Antibody Fv variants against a DUF3067 family protein: a substitution-by-substitution review

The target is a DUF3067 family protein from unclassified Synechococcales, and the sequence shown may be one domain of it.
Target sequence: MTGQAFHQLMLGKWGRSYDVQLRKTQGKIFVQIMWKFWGQASYPRGLEAHLEHLTEVGNYIQALGMVESFQAAVSQAKGHPRIGKAISIPLDVDLGDRASEWMLND
The binder is an antibody Fv, a VH paired with a VL, and each chain is numbered sequentially from its first residue.
Starting binder: VH: DVQLVESGGGLVQPGGSRKLSCSASGFTSSSGDSHWVRQAPEKGLEWVAYIMSLIDLKYYADTVKGRFTISRDDPKNTLFLQMTSLRSEDTAMYYCVRANGLSPKNPNQFWGQGTTLTVSS VL: DIVMTQATSSVPVTPGESVSISCRSSKSVQKLNGYPQLYWFLQRPGQSPQLLIYRASNRASGVPDRFSGSGSGTAFTLTISRLEAEDVGVYYCMQDNGFLLTFGAGTKLELK

Modelled complex:
């Protein structure tokens, strides 16, 4: 998923293109849609840097085979990110017999 | 100028342990994902292990799974490969690789000069 | 798992000629931002691998324009025009699916 597509997905859903981050907790991977957004005075990235960041996260989503699932989860999300309360979307990858190969250590 | 320097190789007996290090310099921003790649004498290149730059996600070749552990020290910009239960088949030149295949900002791959591990009686 | 195949193990060459090296994958190489994640390396005798081509067709910094890459999907080609004596060595293709690197077995260019 390109950064441009990621940007347009969030604009279409919420009218704002939010900051995002990958997060690991208890061996699970999430994409967090944060409450700061591009164009906000406190948001440090200009558009080019924002799109580059979205492209990087989008490339990880694509490499995990989770683009369609992620897009559906964004479309189905209720509400928007709020200060102190991100929208967390799990990347529920198939970890079957390969769970130890994908699990995060420490 | 980007530079990767491996160290910690040498002679080890079968069943032994060794920790390889890779020091990175010349990177001005977040580093890309990292790999270890090895090359046995007169053989081709074999991928060994991966660690993600953004989170601590690790992946190993089946030939080393359970025996090798990749890790990093981000403040020191150093990559490690902890090897245990070493076999003669692990004899190789070991390269660290800073790969940027998922990063849009730095699309190149960078390779160190390698460090030689010899596992022999 | 993806398998990278370089069917030709060795090619005898003469300086000045054009040479093409083939690489095939067992399944489509991952494509990110419109670019196949396919790489070419040269390993000269006694040296570490040197990146020549990234993302199927982009020359790495400092690589002469006589090196060019092409292809998509499962079939890729490295072309060397006006080969020089310093171009001898082993050429590897490699795929990067984001987490795992897979190498071809290599194609050795040798002077006749």
């Amino acid at each position: 998923m390109t950064g441009q597509a990621f940007h347009q997905l969030m604009l279409g859903k919420w009218g704002r293109s939010y900051d995002v981050q990958l997060r690991k907790t208890q061996g699970k991977i999430f994409v967090q849609i944060m409450w700061k957004f591009w164009g906000q005075a406190s948001y440090p990235r200009g558009l080019e840097a924002h799109l580059e960041h979205l492209t990087e996260v989008g490339n990880y989503i694509q490499a995990l085979g989770m683009v369609e699932s992620f897009q559906a989860a964004v479309s189905q999300a209720k509400g928007h990110p709020r200060i102190g309360k991100a929208i967390s979307i799990p990347l529920d990858v198939d970890l079957g017999d390969r769970a130890s190969e994908w699990m995060l250590n420490d | 100028d980007v530079q990767l320097v491996e160290s910690g190789g040498g002679l080890v007996q079968p069943g032994g342990s060794r920790k390889l290090s890779c020091s990175a310099s010349g990177f001005t921003s977040s580093s890309g994902d990292s790999h270890w790649v090895r090359q046995a004498p007169e053989k081709g290149l074999e991928w060994v292990a991966y660690i993600m730059s953004l989170i601590d996600l690790k992946y190993y070749a089946d030939t080393v799974k359970g025996r090798f552990t990749i890790s990093r020290d981000d403040p020191k910009n150093t990559l490690f490969l902890q090897m245990t239960s070493l076999r003669s088949e692990d004899t190789a030149m070991y390269y660290c690789v800073r790969a940027n295949g998922l990063s849009p900002k730095n699309p190149n791959q960078f390779w160190g000069q390698g460090t030689t591990l010899t596992v022999s009686s | 798992d993806i398998v990278m195949t370089q069917a030709t193990s060795s090619v005898p060459v003469t300086p000045g000629e054009s040479v093409s090296i083939s690489c095939r994958s067992s399944k489509s190489v991952q494509k990110l931002n419109g670019y196949p994640q396919l790489y070419w390396f040269l390993q000269r005798p006694g040296q570490s691998p040197q990146l020549l081509i990234y993302r199927a067709s982009n020359r790495a910094s400092g690589v002469p324009d006589r090196f060019s890459g092409s292809g998509s999907g499962t079939a890729f080609t490295l072309t060397i025009s006006r080969l020089e004596a310093e171009d001898v060595g082993v050429y590897y293709c490699m795929q990067d699916n984001g987490f795992l690197l897979t190498f071809g077995a290599g194609t050795k260019l040798e002077l006749k």
Structures and binding outcomes alike are computed here, the outcomes being read from predicted complexes, and none of them is measured.

The first variant carries a single substitution in CDR-H2, VH S53→K, made on the starting binder. That binder is the first template, the name used here for the best design so far. S53 is a small polar residue that only grazes target Y60. With K53 in place, predicted binding is up versus the template, so the substitution is carried forward. The lysine forms a salt bridge with target E56, and nearby VH Y59 now packs against target W102, although VH L54 gives up its contact with E56. The likely benefit is charge pairing: a positive side chain now faces an acidic one where serine offered little.

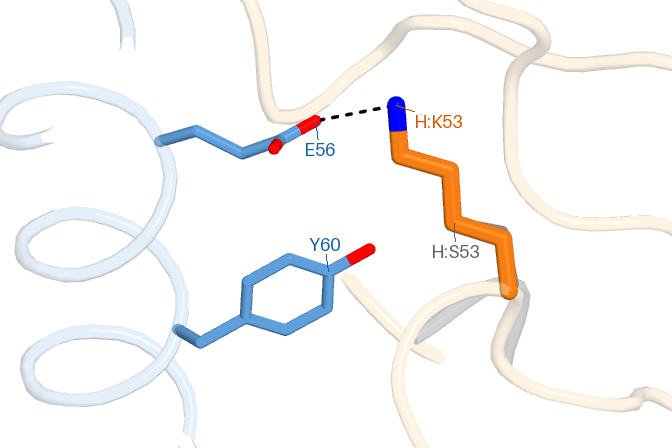
Close-up of VH S53→K, with the old side chain in gray, the new one in orange and target residues E56 and Y60 in blue. These views use one predicted model apiece and draw its polar contacts as dashes; the text follows the consensus of the predictions, so the two can differ.

Next come two substitutions in the same loop, VH L54→I + D56→G. L54 packs against target Y60, while D56 holds target K24 through a backbone hydrogen bond. Swap in this pair and the binder is predicted to end up stronger, so both changes join the template. I54 keeps Y60 and adds target L22, whereas G56 has only a loose contact with K24. The salt bridge between VH K53 and target E56 also disappears from the model. The new hydrophobic contact with L22 may outweigh these losses, but the two substitutions arrive together and their shares can't be separated.

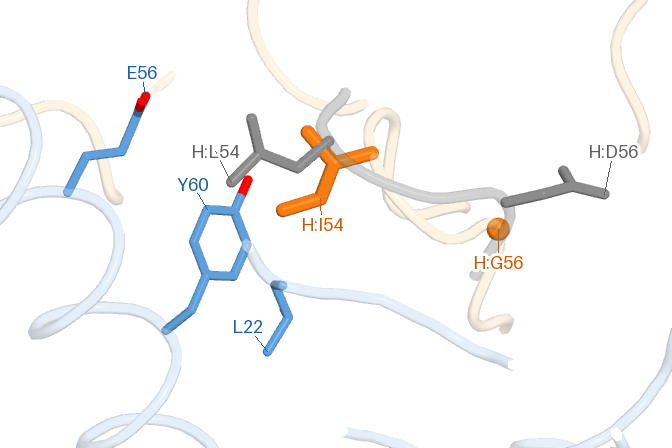
Close-up of VH L54→I + D56→G, with target residues L22, E56 and Y60.

The third variant changes both chains: VH I54→W + VL F99→L. I54 touches target L22 and Y60. F99, in CDR-L3, packs against target A63, L64 and W102. Together the two substitutions are predicted to boost affinity for the target, and the template now has W54 and L99. W54 covers L22, E56, V57 and Y60, a wider footprint than isoleucine had. L99 keeps only W102, so the light chain gives up contacts here. Elsewhere the K53 salt bridge with E56 returns, VH L102 gains A63, and VH K65 loses its packing on target E101. The broad aromatic surface of tryptophan is a plausible source of the gain, though F99→L could also contribute.

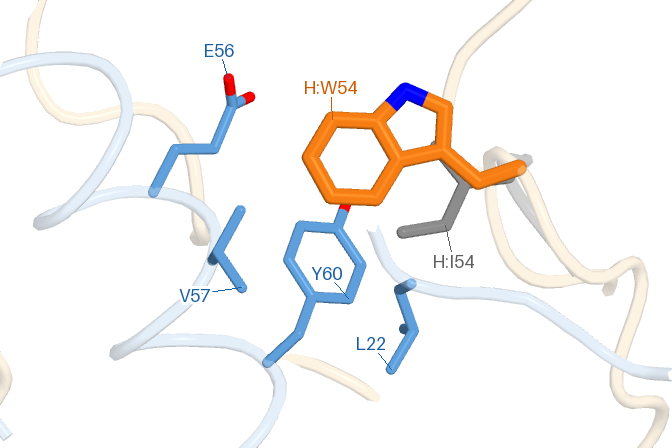
Close-up of VH I54→W, with target residues L22, E56, V57 and Y60.

Attention moves to CDR-H3 with a lone substitution, VH P104→W. P104 is a compact residue resting against target E52, T55 and E56. The modelled interaction between the target and this variant suffers, and the template keeps its proline. W104 still packs against E52 and T55 but no longer against E56, while VH L57 picks up target I29. A much larger side chain thus brings no wider contact at its own position, which suggests that this spot has little use for the extra bulk.

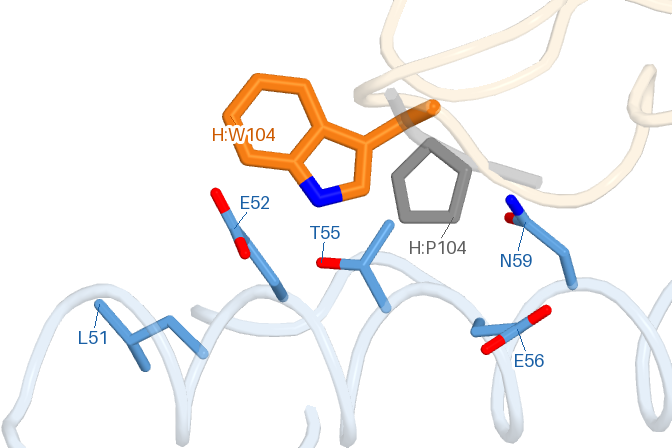
Close-up of VH P104→W, with target residues E52, T55 and E56 among those drawn.

Back in CDR-H2, the next variant is VH L57→N. L57 packs against target W102 and M103, both hydrophobic. The verdict on this variant, as modelled, is strongly destabilizing for binding, and L57 stays. The prediction doesn't settle on a reliable placement for the variant, so no new contacts can be read from it. The probable problem is polarity: asparagine is close to leucine in size, but its amide is a poor partner for greasy neighbors.

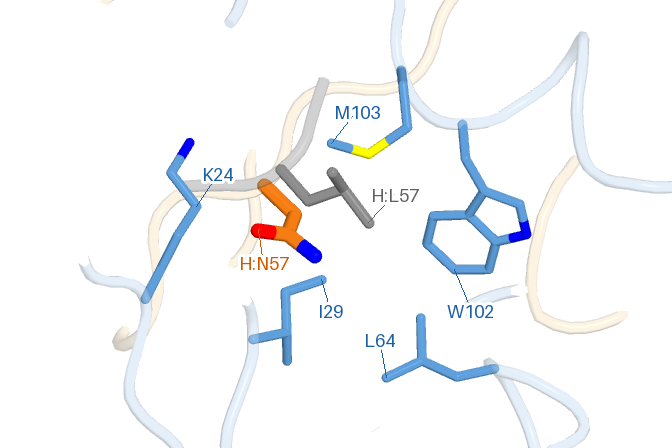
Close-up of VH L57→N, the variant laid onto the template's pose, with target residues I29, W102 and M103 among those drawn.

In CDR-L3, VL L99→Y is tried alone. L99 packs against target W102 in the current template. For binding to the target, this substitution is predicted to be inconsequential, and the template is left as it was. Y99 keeps W102 and adds A63, VH Y50 also reaches W102, and VH L57 gains I29. These extra contacts bring no predicted gain, and nothing in the model explains why.

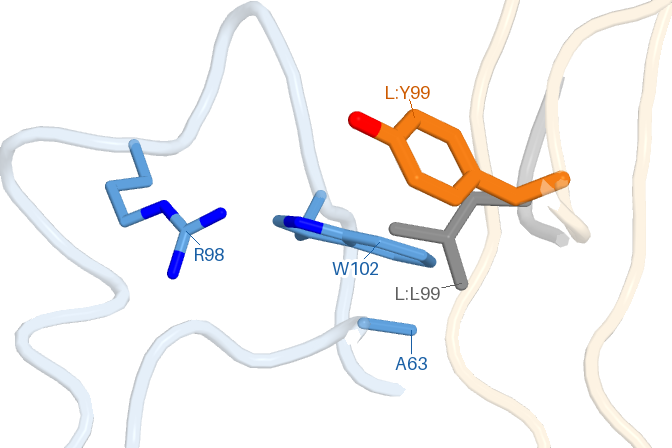
Close-up of VL L99→Y, with target residues A63, R98 and W102.

A four-part variant follows: VH K58→T + G101→T with VL K31→Q + L101→M. K58, in CDR-H2, lies loosely near target E101, W102, M103 and N105. K31, in CDR-L1, makes a backbone hydrogen bond to target Q62. VH G101 and VL L101, in the third CDRs of their chains, have no steady contact with the target. Predicted binding is up versus the template, and all four substitutions are carried forward. T58 has only a faint contact with N105, Q31 preserves the backbone bond to Q62, and the two residues at position 101 still don't touch the target steadily. VH L57 gains I29. That added hydrophobic contact may help, but no single substitution can be credited.

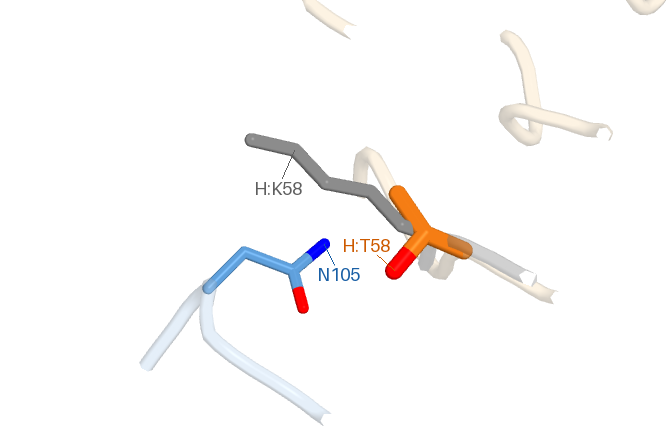
Close-up of VH K58→T, with target residue N105.

The next variant pairs VH L57→I with VL L99→N. L57 now packs against target I29 and M103, and L99 against A63. Swap in both and the binder is predicted to end up far weaker, so neither is kept. I57 retains I29 but loses M103. The side chain of N99 makes a hydrogen bond to the backbone of A63 in place of leucine's packing. VH M52 gains L64, while W54 loses V57 and L102 loses A63. The net loss of hydrophobic contact is a reasonable explanation, though the model can't say which substitution does more harm.

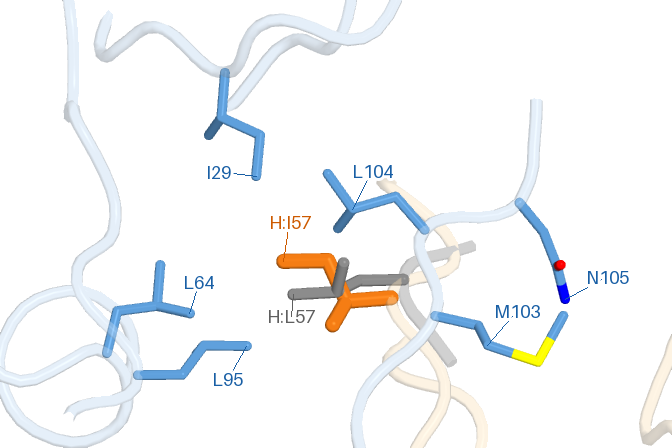
Close-up of VH L57→I, with target residues I29, L64 and M103 among those drawn.

Three substitutions come together in VH T58→G + K105→N with VL L99→V. T58 brushes target N105, VH K105 in CDR-H3 packs against target E52, and L99 packs against A63. The set is predicted to compromise affinity severely, and the template stands. No dependable pose emerges, so the fate of each contact is unknown. One candidate cause is the loss of the positive charge of K105 beside the acidic E52, but the other two substitutions may matter as much.

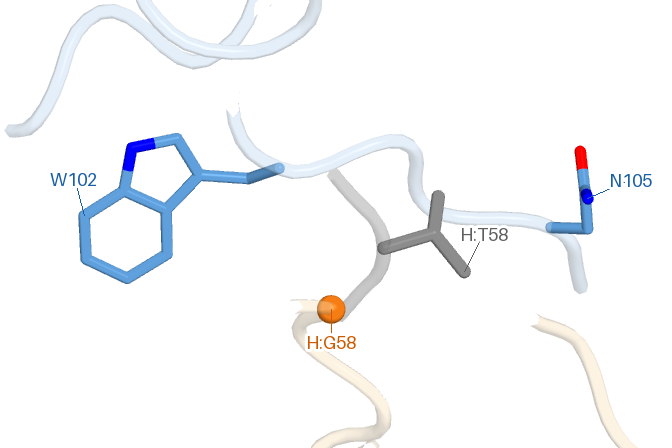
Close-up of VH T58→G, with target residues W102 and N105.

Two acidic residues enter the heavy chain in VH L57→D + S103→D. L57 packs against I29 and M103 of the target, and S103, in CDR-H3, lightly touches target E56 and N59. The predicted interaction between the target and this variant suffers badly, and both substitutions are dropped. Again the model gives no trustworthy pose. Charge is the likely trouble, since D57 would sit among hydrophobic residues and D103 close to the acidic E56. The two effects aren't isolated from each other.

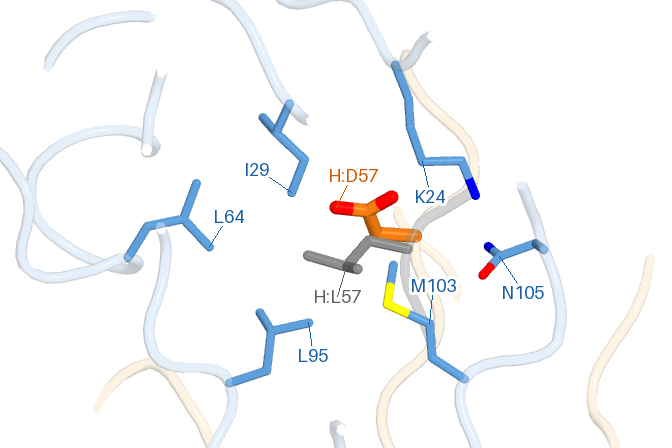
Close-up of VH L57→D, the variant laid onto the template's pose, with target residues I29, L64 and M103 among those drawn.

The following variant combines VH G56→S with VL Y35→V + L100→S. G56 makes a backbone hydrogen bond to target N105. Y35, in CDR-L1, and L100, in CDR-L3, have no steady contact with the target. The verdict, as modelled, is stabilizing for binding, and all three substitutions enter the template. S56 now makes its backbone hydrogen bond to K24 instead of N105, and VL L99 adds L64 to its packing on A63. The extra hydrophobic contact at L99 may contribute, but the contacts don't show which substitution is responsible.

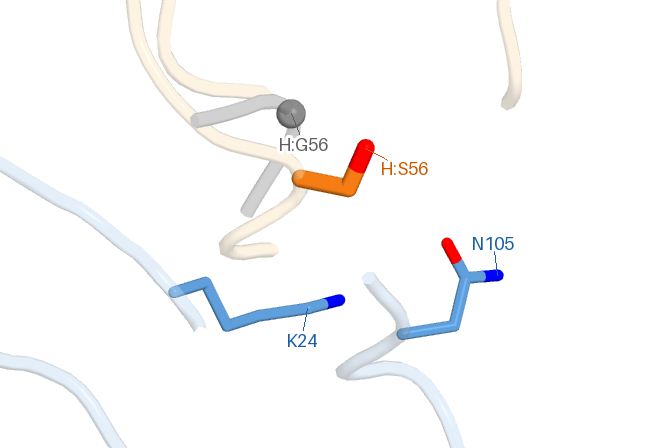
Close-up of VH G56→S, with target residues K24 and N105.

Position 99 of the light chain changes alone in VL L99→F, which restores the residue of the starting binder. L99 packs against target A63 and L64. For binding to the target, this substitution is predicted to be harmful, and leucine remains. F99 keeps both partners and even adds Y60, so the contacts don't account for the decline.

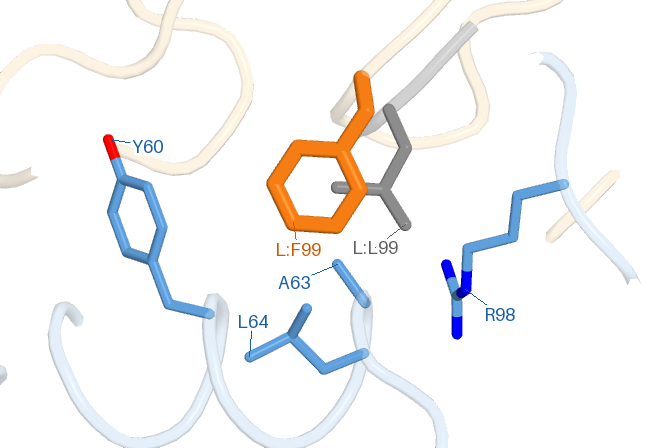
Close-up of VL L99→F, with target residues Y60, A63 and L64 among those drawn.

The heavy chain then takes VH I55→T + L102→F. I55, in CDR-H2, packs against target R23, K24 and I29. L102, in CDR-H3, makes a backbone hydrogen bond to target N59 and packs against N59, Y60 and A63. Predicted binding is down versus the template, which keeps both original residues. F102 holds every contact that L102 had. T55 packs against L22, R23 and I29 but loses K24. VH M52 gains L64 and VL N33 gains T2, while the S56 backbone bond to K24 and the L99 contact with L64 are lost. Those two losses may explain the drop, without showing which substitution causes it.

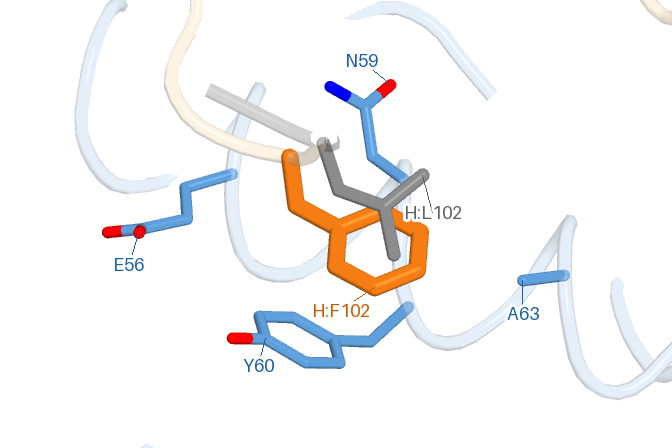
Close-up of VH L102→F, with target residues E56, N59, Y60 and A63.

The next pair is VH D33→L + P104→A. D33, in CDR-H1, makes a hydrogen bond to target Y60 and packs against it, while P104 rests on E52, T55 and E56. Swap in both and the binder is predicted to end up much weaker, so D33 and P104 stay. The variant has no reliable modelled pose. Leucine can't replace the side-chain hydrogen bond of D33, which is a likely part of the loss, but P104→A may add to it.

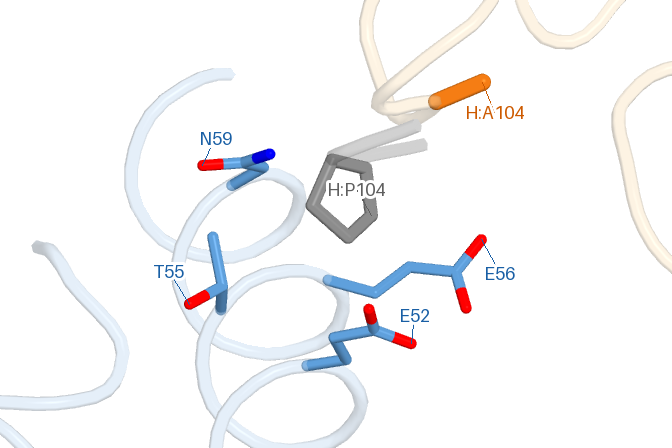
Close-up of VH P104→A, the variant laid onto the template's pose, with target residues E52, T55 and E56 among those drawn.

Another mixed variant joins VH T58→I + S103→Q with VL N33→Y. T58 brushes target M103, S103 lightly touches E56 and N59, and N33, in CDR-L1, has loose contacts with M1, T2, T55 and N59. The combination is predicted to compromise affinity, and none of it is adopted. Y33 is busy in the model: its side chain makes hydrogen bonds to the backbone of M1 and T2 and another to N59, and it packs against M1, T2, N59 and Q62. I58 lies loosely near E101 and W102, Q103 keeps only a light touch on E56, and VH K105 gains a salt bridge with E48. Against this, VL Q31 loses its backbone bond to Q62. That loss may count, but the contacts as a whole don't explain the result.

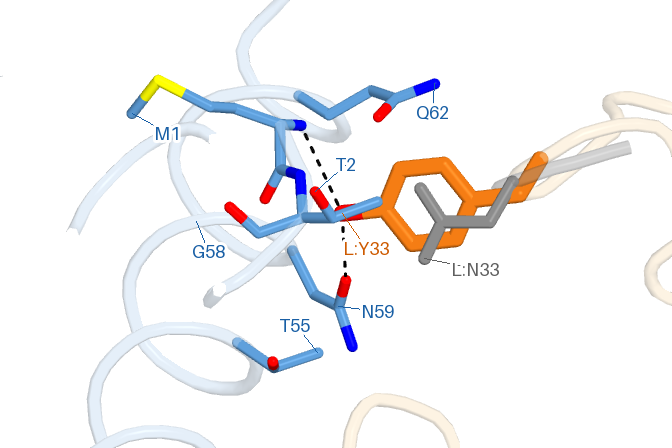
Close-up of VL N33→Y, with target residues M1, T2, N59 and Q62 among those drawn.

The last variant is VH W54→A + I55→E with VL L32→G. W54 covers target L22, E56, V57 and Y60; I55 packs against R23, K24 and I29; and L32, in CDR-L1, packs against N59. The modelled interaction between the target and this variant suffers greatly, and the template is unchanged. No credible pose is found. All three substitutions remove hydrophobic surface, which is the simplest explanation, though their separate costs remain unknown.

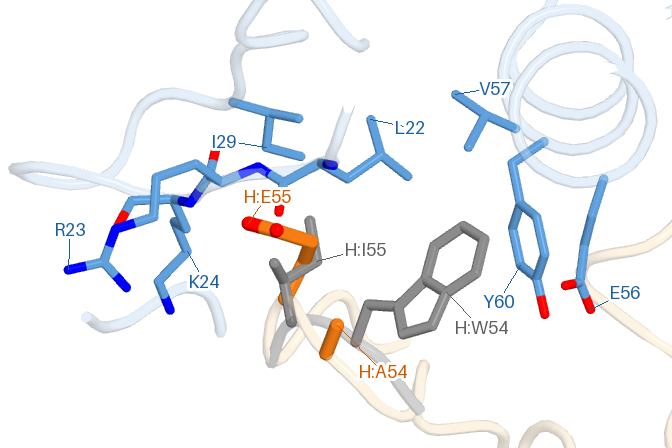
Close-up of VH W54→A + I55→E, the variant laid onto the template's pose, with target residues L22, I29, V57 and Y60 among those drawn.

The best design overall is therefore the template that took in VH G56→S with VL Y35→V + L100→S. It is predicted to bind far better than the starting binder, from which it differs by VH S53→K, L54→W, D56→S, K58→T and G101→T, and by VL K31→Q, Y35→V, F99→L, L100→S and L101→M.
Final binder: VH: DVQLVESGGGLVQPGGSRKLSCSASGFTSSSGDSHWVRQAPEKGLEWVAYIMKWISLTYYADTVKGRFTISRDDPKNTLFLQMTSLRSEDTAMYYCVRANTLSPKNPNQFWGQGTTLTVSS VL: DIVMTQATSSVPVTPGESVSISCRSSKSVQQLNGVPQLYWFLQRPGQSPQLLIYRASNRASGVPDRFSGSGSGTAFTLTISRLEAEDVGVYYCMQDNGLSMTFGAGTKLELK

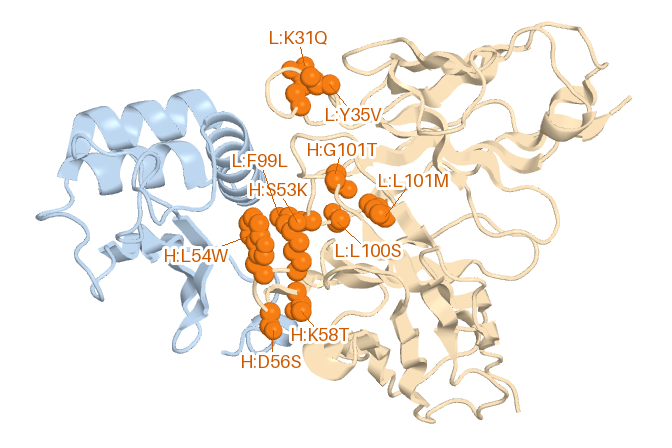
The whole final complex, with the target in pale blue, the binder in pale orange and the side chains that differ from the start as orange spheres.

What the predictions favor on this target is a hydrophobic CDR-H2 with well-placed charge around it. VH 57 is the clearest case: leucine packs there against I29 and the target's C-terminal loop, and asparagine alone is very costly. Isoleucine and aspartate also fail there, though each comes with a second substitution. VH 54 appears to want a broad aromatic side chain over L22, V57 and Y60, and VH 55 a hydrophobic one near I29, but both lessons rest on combined changes.

Charge should match the target's acidic residues. K53 facing E56 is supported by a substitution tested alone, although the salt bridge isn't present in every improved template. K105 beside E52 looks worth keeping, and new acids near E56 look risky. D33 is best kept for its hydrogen bond to Y60.

In CDR-H3, P104 suits its place against E52, T55 and E56: tryptophan alone is worse, and alanine fails in company with D33→L. L102 is a sound default, with its backbone bond to N59 and its packing on Y60 and A63. At VL 99, leucine or tyrosine serves about equally, phenylalanine is worse in the later template, and asparagine and valine appear only in failed combinations. Backbone bonds, such as those from VL Q31 to Q62 and VH S56 to K24, can survive a change of side chain, so they are worth checking after every substitution. Finally, a longer list of contacts isn't a reliable sign of stronger predicted binding here.